# A nanobody interface on an actinomycete acylphosphatase

The binder covers a helix and the neighbouring strands of an acylphosphatase from Actinomycetota, a surface that mixes charged side chains with small hydrophobic ones. Every structure and binding effect described here is computed, and none is measured.

Target sequence: MTRTADPAPTPNGEVRVHLRVEGHVQGVFYRATTQRTAREHGTTGWIRNRPDGTVELEVQGPADAVEGVVAFCRTGPSDARVVQVLVDDRPTVDGEEDFEVR

Starting nanobody: QVQLQESGGGLVQTGGSLRLSCKASGRTFDLMAMAWSRQAPGKQREFVASITLLFGRTYYSGSVKGRFTVSRDNAKETVYLQMNDLKPEDSAVYYCAAITYYSGLTNLEAYQYWGRGTQVTVSS

Modelled complex:
Amino acid sequence: MTRTADPAPTPNGEVRVHLRVEGHVQGVFYRATTQRTAREHGTTGWIRNRPDGTVELEVQGPADAVEGVVAFCRTGPSDARVVQVLVDDRPTVDGEEDFEVR
Amino acid sequence: QVQLQESGGGLVQTGGSLRLSCKASGRTFDLMAMAWSRQAPGKQREFVASITLLFGRTYYSGSVKGRFTVSRDNAKETVYLQMNDLKPEDSAVYYCAAITYYSGLTNLEAYQYWGRGTQVTVSS
Repeated sequence: MTRTADPAPTPNGEVRVHLRVEGHVQGVFYRATTQRTAREHGTTGWIRNRPDGTVELEVQGPADAVEGVVAFCRTGPSDARVVQVLVDDRPTVDGEEDFEVR
Repeated sequence: QVQLQESGGGLVQTGGSLRLSCKASGRTFDLMAMAWSRQAPGKQREFVASITLLFGRTYYSGSVKGRFTVSRDNAKETVYLQMNDLKPEDSAVYYCAAITYYSGLTNLEAYQYWGRGTQVTVSS
């Protein structure tokens, strides 16, 4: 039995998404844990806390890597309680080398 | 919770085609992937195809690759299974399934939500 993925429409080999994370997500190591996860998946981008209590991030990389980071964000670290994650596409960024906490 | 509703099954001759649909409703914003499985009488449930909802990556069992195509329409919260060059061994109840986390996209035991199924019968 052979299993292969059909190719998705490919813009340039990488994808980028913007996430807004709602819930009990600040003060629970969300940014630090997400940064570690993003680095482990080989993705780049940034994450920040918002004054309204949400967490906001962008993440870029191969599609499977970005899907893995998004799935992590929907769960979050153990002390987080994620209620919703809003995901939007973004254009890729050239020359981004790391995933930063802002 | 998420509810899944399949449609499009029926009777078809060998070599024919059918298109199945699966509509998701309820709390669907969490869904990562949807899959099709099938079960013939006296056989174990088997994986047919899956698709990720964010970027549309697809997976197929070897027995259907090249003949079946899974696709999605996120605006309608629907996935499709286009089944071409149907054979009698494709006869089964086809089930739609969905999962909220990124693991085991071909492993049916990982799927959390299941539809009631739609019968596909391929006459020889």

Numbering runs sequentially along each chain and follows no antibody scheme. All changes fall in the nanobody's binding loops, CDR1 to CDR3. Each variant is built on and compared with the template, the best design up to that point. The starting template cannot be placed reliably on the target, so its residues have no assignable contacts.

## CDR2 and its flanking loops

The first variant changes R to K at position 57 in CDR2 and Y to N at position 102 in CDR3. With these changes, the predicted affinity for the target falls. The positive charge at 57 is conserved and the ring at 102 is lost, but placement is too uncertain to explain the result.

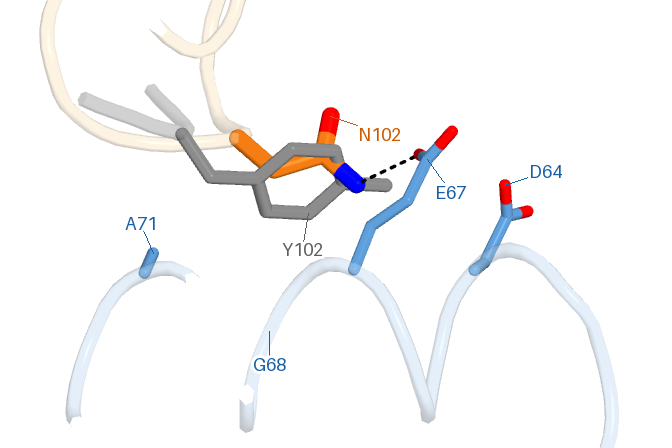
Y to N at position 102 beside target D64, E67, G68 and A71, with the old side chain gray, the new one orange and target residues blue. Only one of the repeated predictions is pictured each time, with dashes for its possible hydrogen bonds; a bond that most other predictions lack is treated as absent in the text.

The next combines M to A at position 32 in CDR1 with R to T at position 57. Of the two designs, the better predicted binder is the template. Shortening both side chains leaves the binding site unresolved.

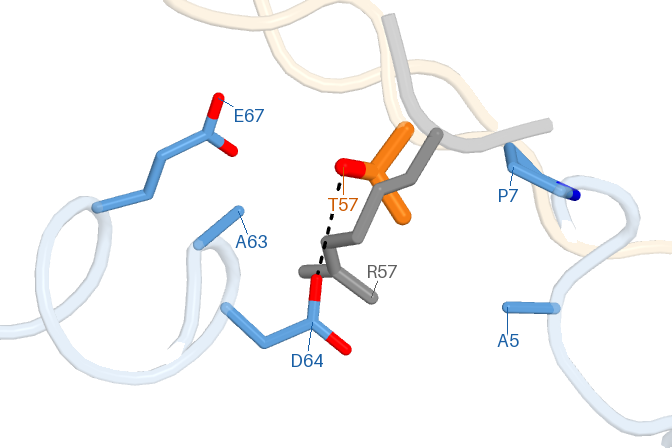
R to T at position 57, with target A5, P7, A63, D64 and E67.

Another variant carries L to V at position 31, F to L at position 55, R to G at position 57 and Y to P at position 102. The net prediction is poorer binding, again without a settled pose. Glycine loosens a backbone and proline restricts it, so the loop shapes may be affected.

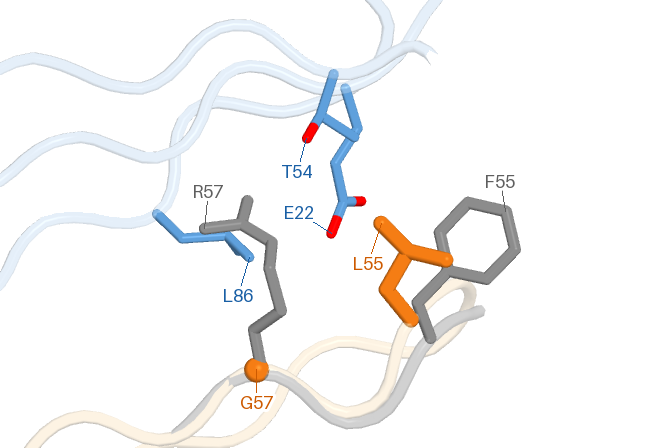
F to L at position 55 and R to G at position 57 near target E22, T54 and L86, with the old binder overlaid on the new pose.

Following R to Q at position 27 and T to N at position 52, the modelled complex is less stable. Neither amide can be assigned a partner on the target.

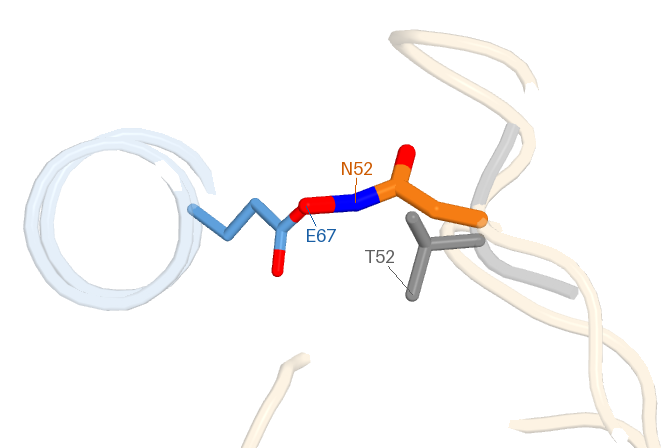
T to N at position 52, with target E67.

With F to T at position 55 and Y to N at position 102, the expected affinity drops. Two rings give way to small polar groups, which may leave less surface to bury, though the pose is too uncertain to tell.

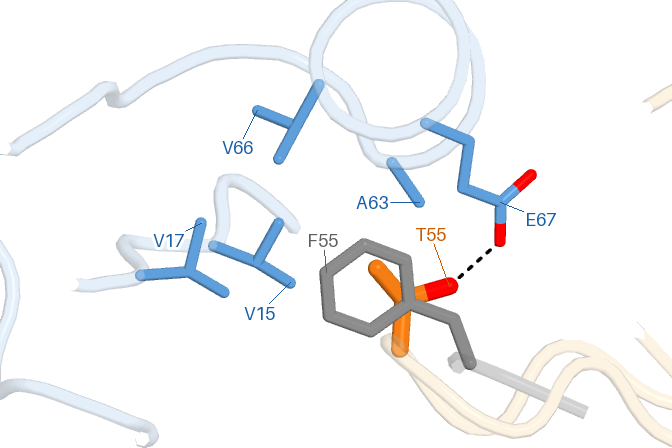
F to T at position 55, with target V15, V17, A63, V66 and E67.

## Positions around CDR1 and CDR2

F to Y at position 29 is paired with L to S at position 54. Between this variant and the template, the prediction favors the template. Both sites gain a hydroxyl, and no dependable interface emerges.

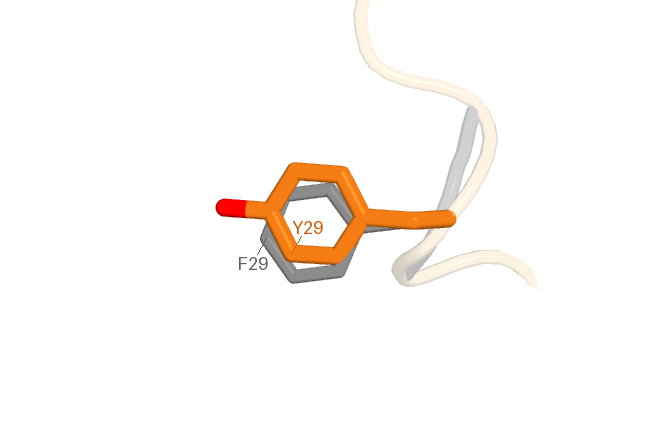
F to Y at position 29, with the old binder overlaid on the new pose and no target residue near enough to draw.

For M to L at position 32 with Y to F at position 102, the computed result is weaker binding. These are conservative substitutions, and there are no reliable contacts to account for their effect.

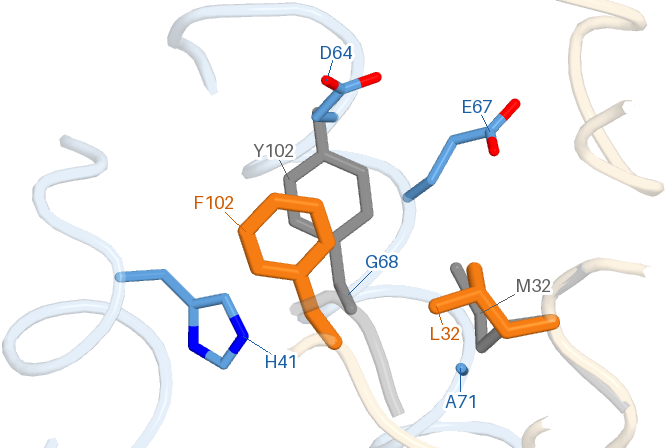
Y to F at position 102 and M to L at position 32 near target H41, D64, E67, G68 and A71, with the old binder overlaid on the new pose.

After T to S at position 52 and Y to G at position 102, the complex is predicted to be less stable. Position 102 loses its entire side chain, and the binder's location remains undefined.

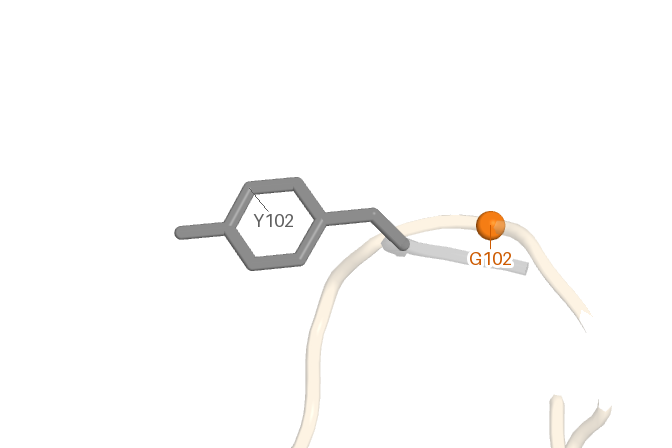
Y to G at position 102, with the old binder overlaid on the new pose and no target residue within drawing range.

A broader variant has D to L at position 30, F to L at position 55, Y to Q at position 59 and Y to F at position 102. Its modelled affinity falls. No credible pose appears, and the starting design is still the template.

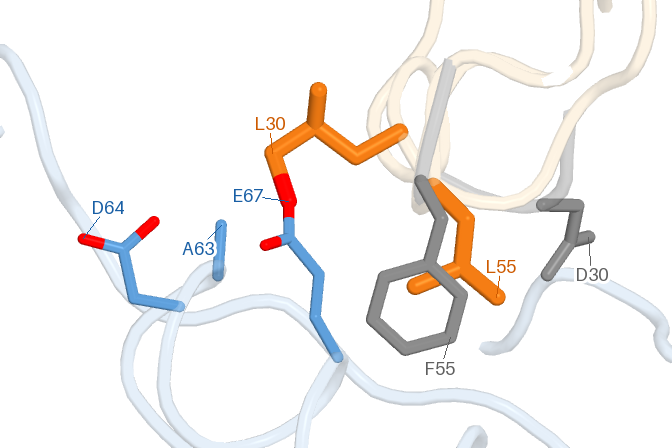
F to L at position 55 and D to L at position 30 near target A63, D64 and E67, with the old binder overlaid on the new pose.

Next, R to L at position 57 accompanies T to K at position 58. Of the two designs, the better predicted binder is the variant, which becomes the template. It also has a well-defined pose. Binder L57 rests against target R3, A63 and D64, while K58 lies against target T4 and forms a main-chain hydrogen bond with it. Leucine may suit the small hydrophobic surface of A63 and avoid placing another positive charge near target R3, although the contribution of K58 cannot be separated.

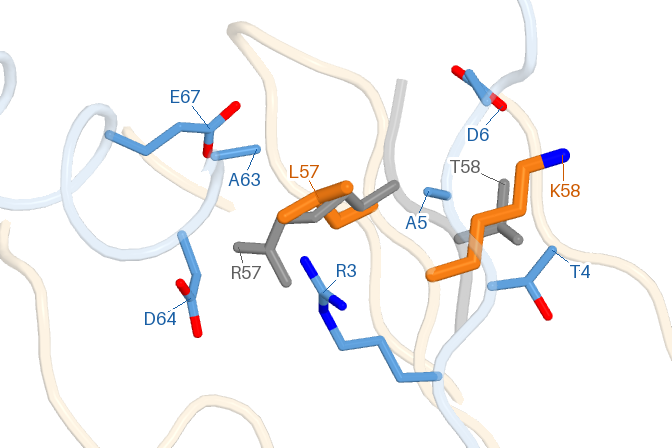
R to L at position 57 and T to K at position 58, with target R3, T4, A5, D6, A63, D64 and E67.

The following variant carries L to Q at position 31, L to N at position 57, Y to N at position 59 and Y to S at position 102. In the template, L31 grazes target R74 and Y59 grazes D64, L57 has the contacts just described, and Y102 lies on target G68. The net prediction is much poorer binding. The defined pose disappears, plausibly because smaller or more polar groups cannot replace the packing of L57 and Y102.

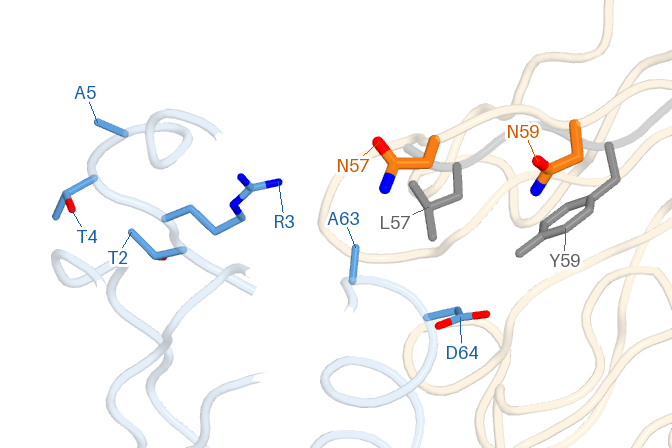
L to N at position 57 and Y to N at position 59, with target T2, R3, T4, A5, A63 and D64.

## The helix face around target E67

One variant combines M to D at position 32, L to R at position 53, L to T at position 54 and I to T at position 99. Template M32 contacts target E67 and A71, and L53 only brushes E67. L54 sits against E67 and V70 and hydrogen-bonds to E67 through its backbone, whereas I99 has no persistent contact. Following these changes, the modelled complex is far more stable, and all four are carried forward.

Binder D32 keeps the contact with A71 and forms a salt bridge with target R74. T54 retains the backbone bond and adds hydrogen bonds to E67 and R74. R53 bonds to E67 through its backbone and lies against R74 despite their shared charge. T99 makes no lasting contact, and K58 stops packing against target T4. The likely explanation is that the charged side chains of this helix now have polar partners, but no single change can be credited.

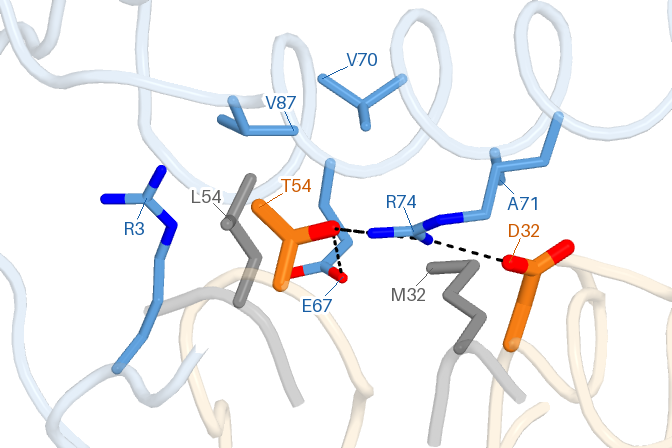
L to T at position 54 and M to D at position 32, with target R3, E67, V70, A71, R74 and V87.

Y to L at position 101 is then paired with Y to F at position 102. Y101 has no regular partner, while Y102 covers target E67, G68 and A71 and hydrogen-bonds to the backbone of D64. With these changes, the predicted affinity stays about where it was, and the template is retained. L101 also lacks steady contacts, and F102 covers the same residues without the hydrogen bond. The ring therefore seems to matter more than its hydroxyl.

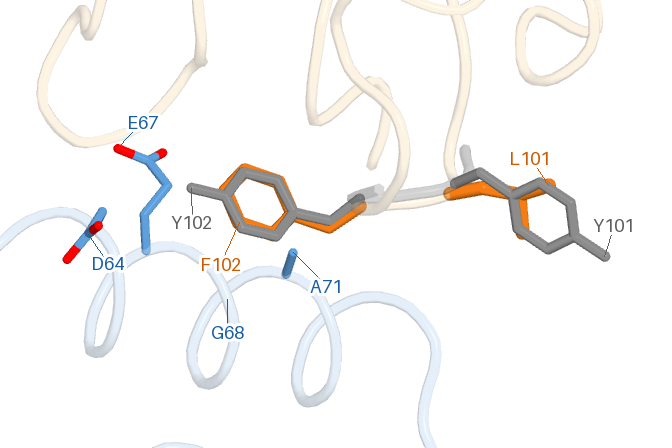
Y to F at position 102 and Y to L at position 101, with target D64, E67, G68 and A71.

Another variant changes R to Y at position 53, where the arginine meets target E67 and R74, and Y to N at position 102, where the ring covers the helix. Of the two designs, the template is by far the better predicted binder. The variant cannot be placed reliably. Asparagine probably covers too little of the flat patch at target G68 and A71, and tyrosine at 53 may also disrupt the polar network.

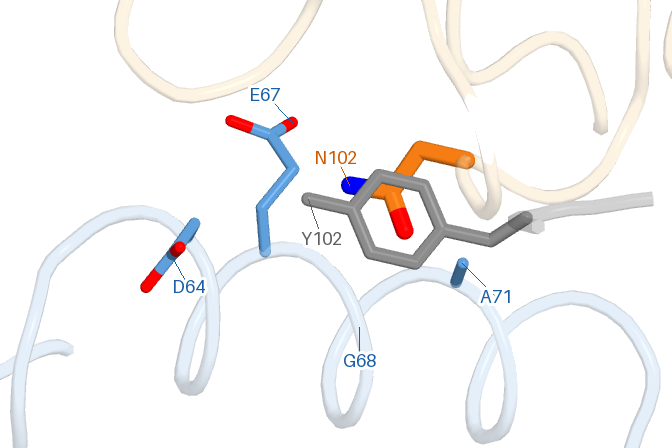
Y to N at position 102, with target D64, E67, G68 and A71.

T to S at position 52 is next combined with Y to F at position 102. Template T52 touches and hydrogen-bonds to target E67, and Y102 still lies on the helix, bonded to D64. The computed result is improved binding, and this variant becomes the template. S52 preserves both interactions, F102 rests on target D64, E67 and G68, and binder D32 now touches the like-charged E67. These contacts do not clearly explain the gain. Removing a methyl at 52 may let the loops settle differently, but both changes appeared earlier in combinations that brought no improvement, so context seems to matter.

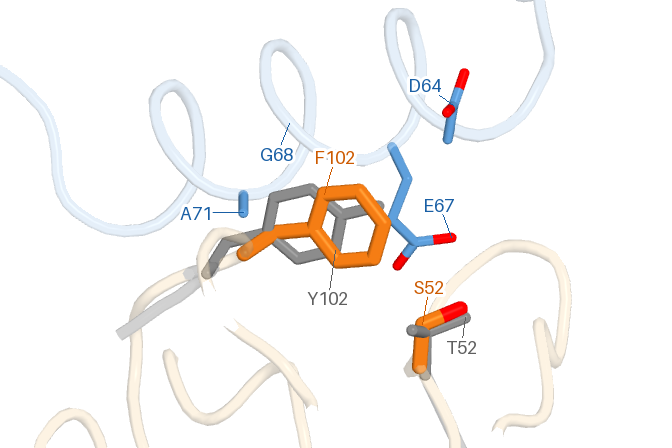
Y to F at position 102 and T to S at position 52, with target D64, E67, G68 and A71.

## The helix flanks and adjacent strands

F to Y at position 55 is paired with F to H at position 102. Template F55 nestles among target V15, V17, A63, V66 and E67 and makes a backbone hydrogen bond to E67, while F102 lies on D64, E67 and G68. Following these changes, the predicted complex is much less stable, and its pose is no longer defined. A hydroxyl may fit poorly among the valines, and histidine offers a smaller, more polar ring. Either could be responsible.

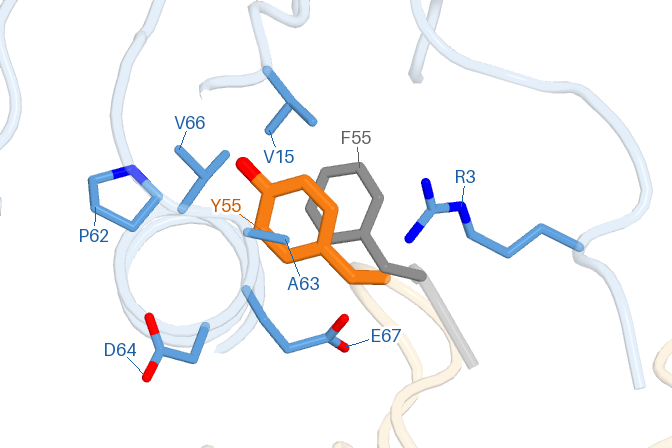
F to Y at position 55 near target R3, V15, P62, A63, D64, V66 and E67, with the variant overlaid on the template's pose.

A to S at position 33 and T to E at position 106 alter residues with no sustained target contact. With these changes, the expected affinity rises, and both enter the template. Neither new residue engages the target steadily, so the contacts leave the gain unexplained. An effect on loop shape or overall charge is possible.

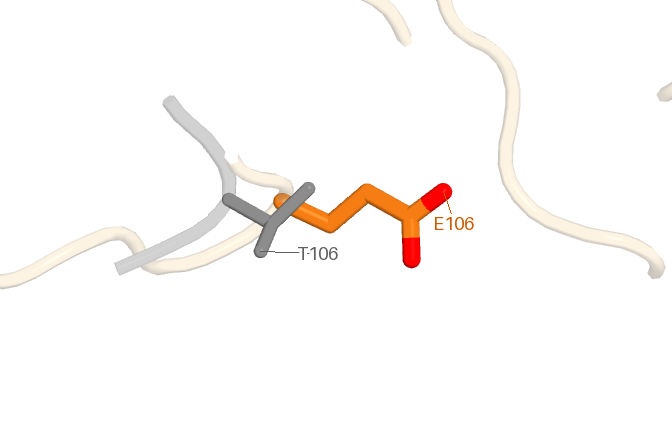
T to E at position 106, with no target residue close enough to draw.

A further variant carries D to N at position 32, R to V at position 53, G to Q at position 56 and L to A at position 57. Template D32 touches target E67 and A71 and pairs with R74, and R53 meets E67 and R74. G56 skims target D6 and E67, and L57 rests on A63 and D64. Of the two designs, the prediction strongly favors the template. The variant has no dependable pose. Asparagine cannot form the salt bridge, valine and alanine have less reach, and glutamine may crowd the space at 56, so several losses may add up.

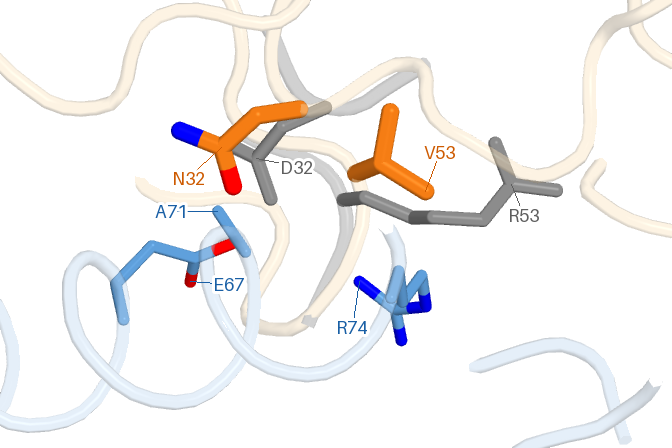
D to N at position 32 and R to V at position 53 near target E67, A71 and R74, with the variant overlaid on the template's pose.

Another combines F to I at position 29, D to S at position 30, F to L at position 55 and F to V at position 102. Template F29 lies against target R74, V82, V83 and Q84, and D30 touches R74. F55 occupies the hollow by target V15 and V17, and F102 covers the helix at G68. The net prediction is much poorer binding.

A pose persists, but I29 reaches only V83 and Q84, S30 just grazes R74 and T75, L55 loses V15 and V17, and V102 touches only E67. The salt bridge from binder D32 to R74 and the side-chain hydrogen bond from T54 to E67 also disappear. Binder T54 newly meets target V87, Y59 meets R3, and R27 approaches the like-charged R81. The smaller side chains apparently underfill the sites that the rings occupied, which may in turn shift the polar network.

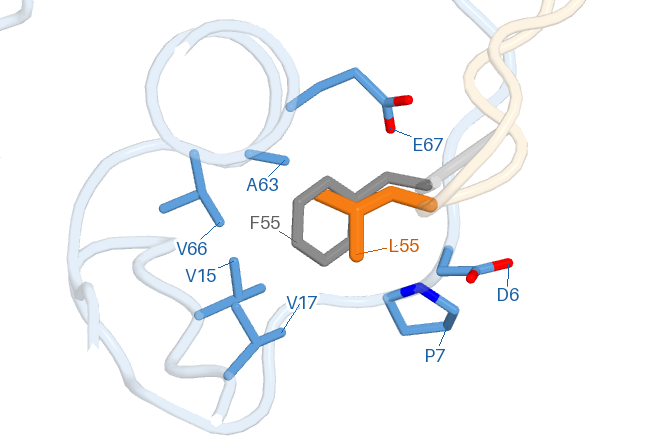
F to L at position 55, with target D6, P7, V15, V17, A63, V66 and E67.

## The complete interface

The best design is the template that acquired S33 and E106. It also carries D32, S52, R53, T54, L57, K58, T99 and F102. It is predicted to bind far better than the starting nanobody, with a confidently modelled interface.

Final nanobody: QVQLQESGGGLVQTGGSLRLSCKASGRTFDLDSMAWSRQAPGKQREFVASISRTFGLKYYSGSVKGRFTVSRDNAKETVYLQMNDLKPEDSAVYYCAATTYFSGLENLEAYQYWGRGTQVTVSS

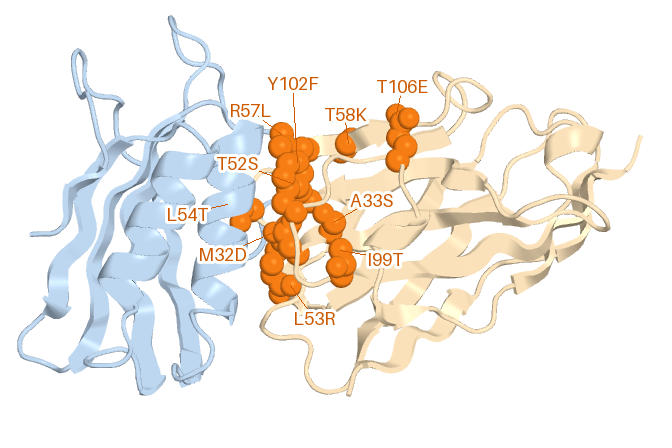
The whole final complex, with the target pale blue, the binder pale orange and side chains that differ from the start as orange spheres.

The predictions favor a polar centre built around target E67 and R74. On the binder, this means an acid at position 32 to pair with R74, small hydroxyl side chains at 52 and 54, and backbone hydrogen bonds to E67 from positions 53 to 55. Arginine at 53 is accommodated despite the nearby R74, and D30 also lies against that target residue.

Around this centre, the predictions favor hydrophobic packing. Binder F55 reaches the hollow lined by target V15, V17, A63 and V66, F29 covers V82 to Q84, and L57 rests on A63 and D64. Position 102 appears to need a phenylalanine or tyrosine ring over target G68.

The changes to avoid are those that shrink these rings, put polar groups at 55 or 57, replace the ring at 102 with a more polar residue than tyrosine, or remove the charge at 32. Because every variant combines several changes, these preferences are inferences from the modelled contacts and outcomes together.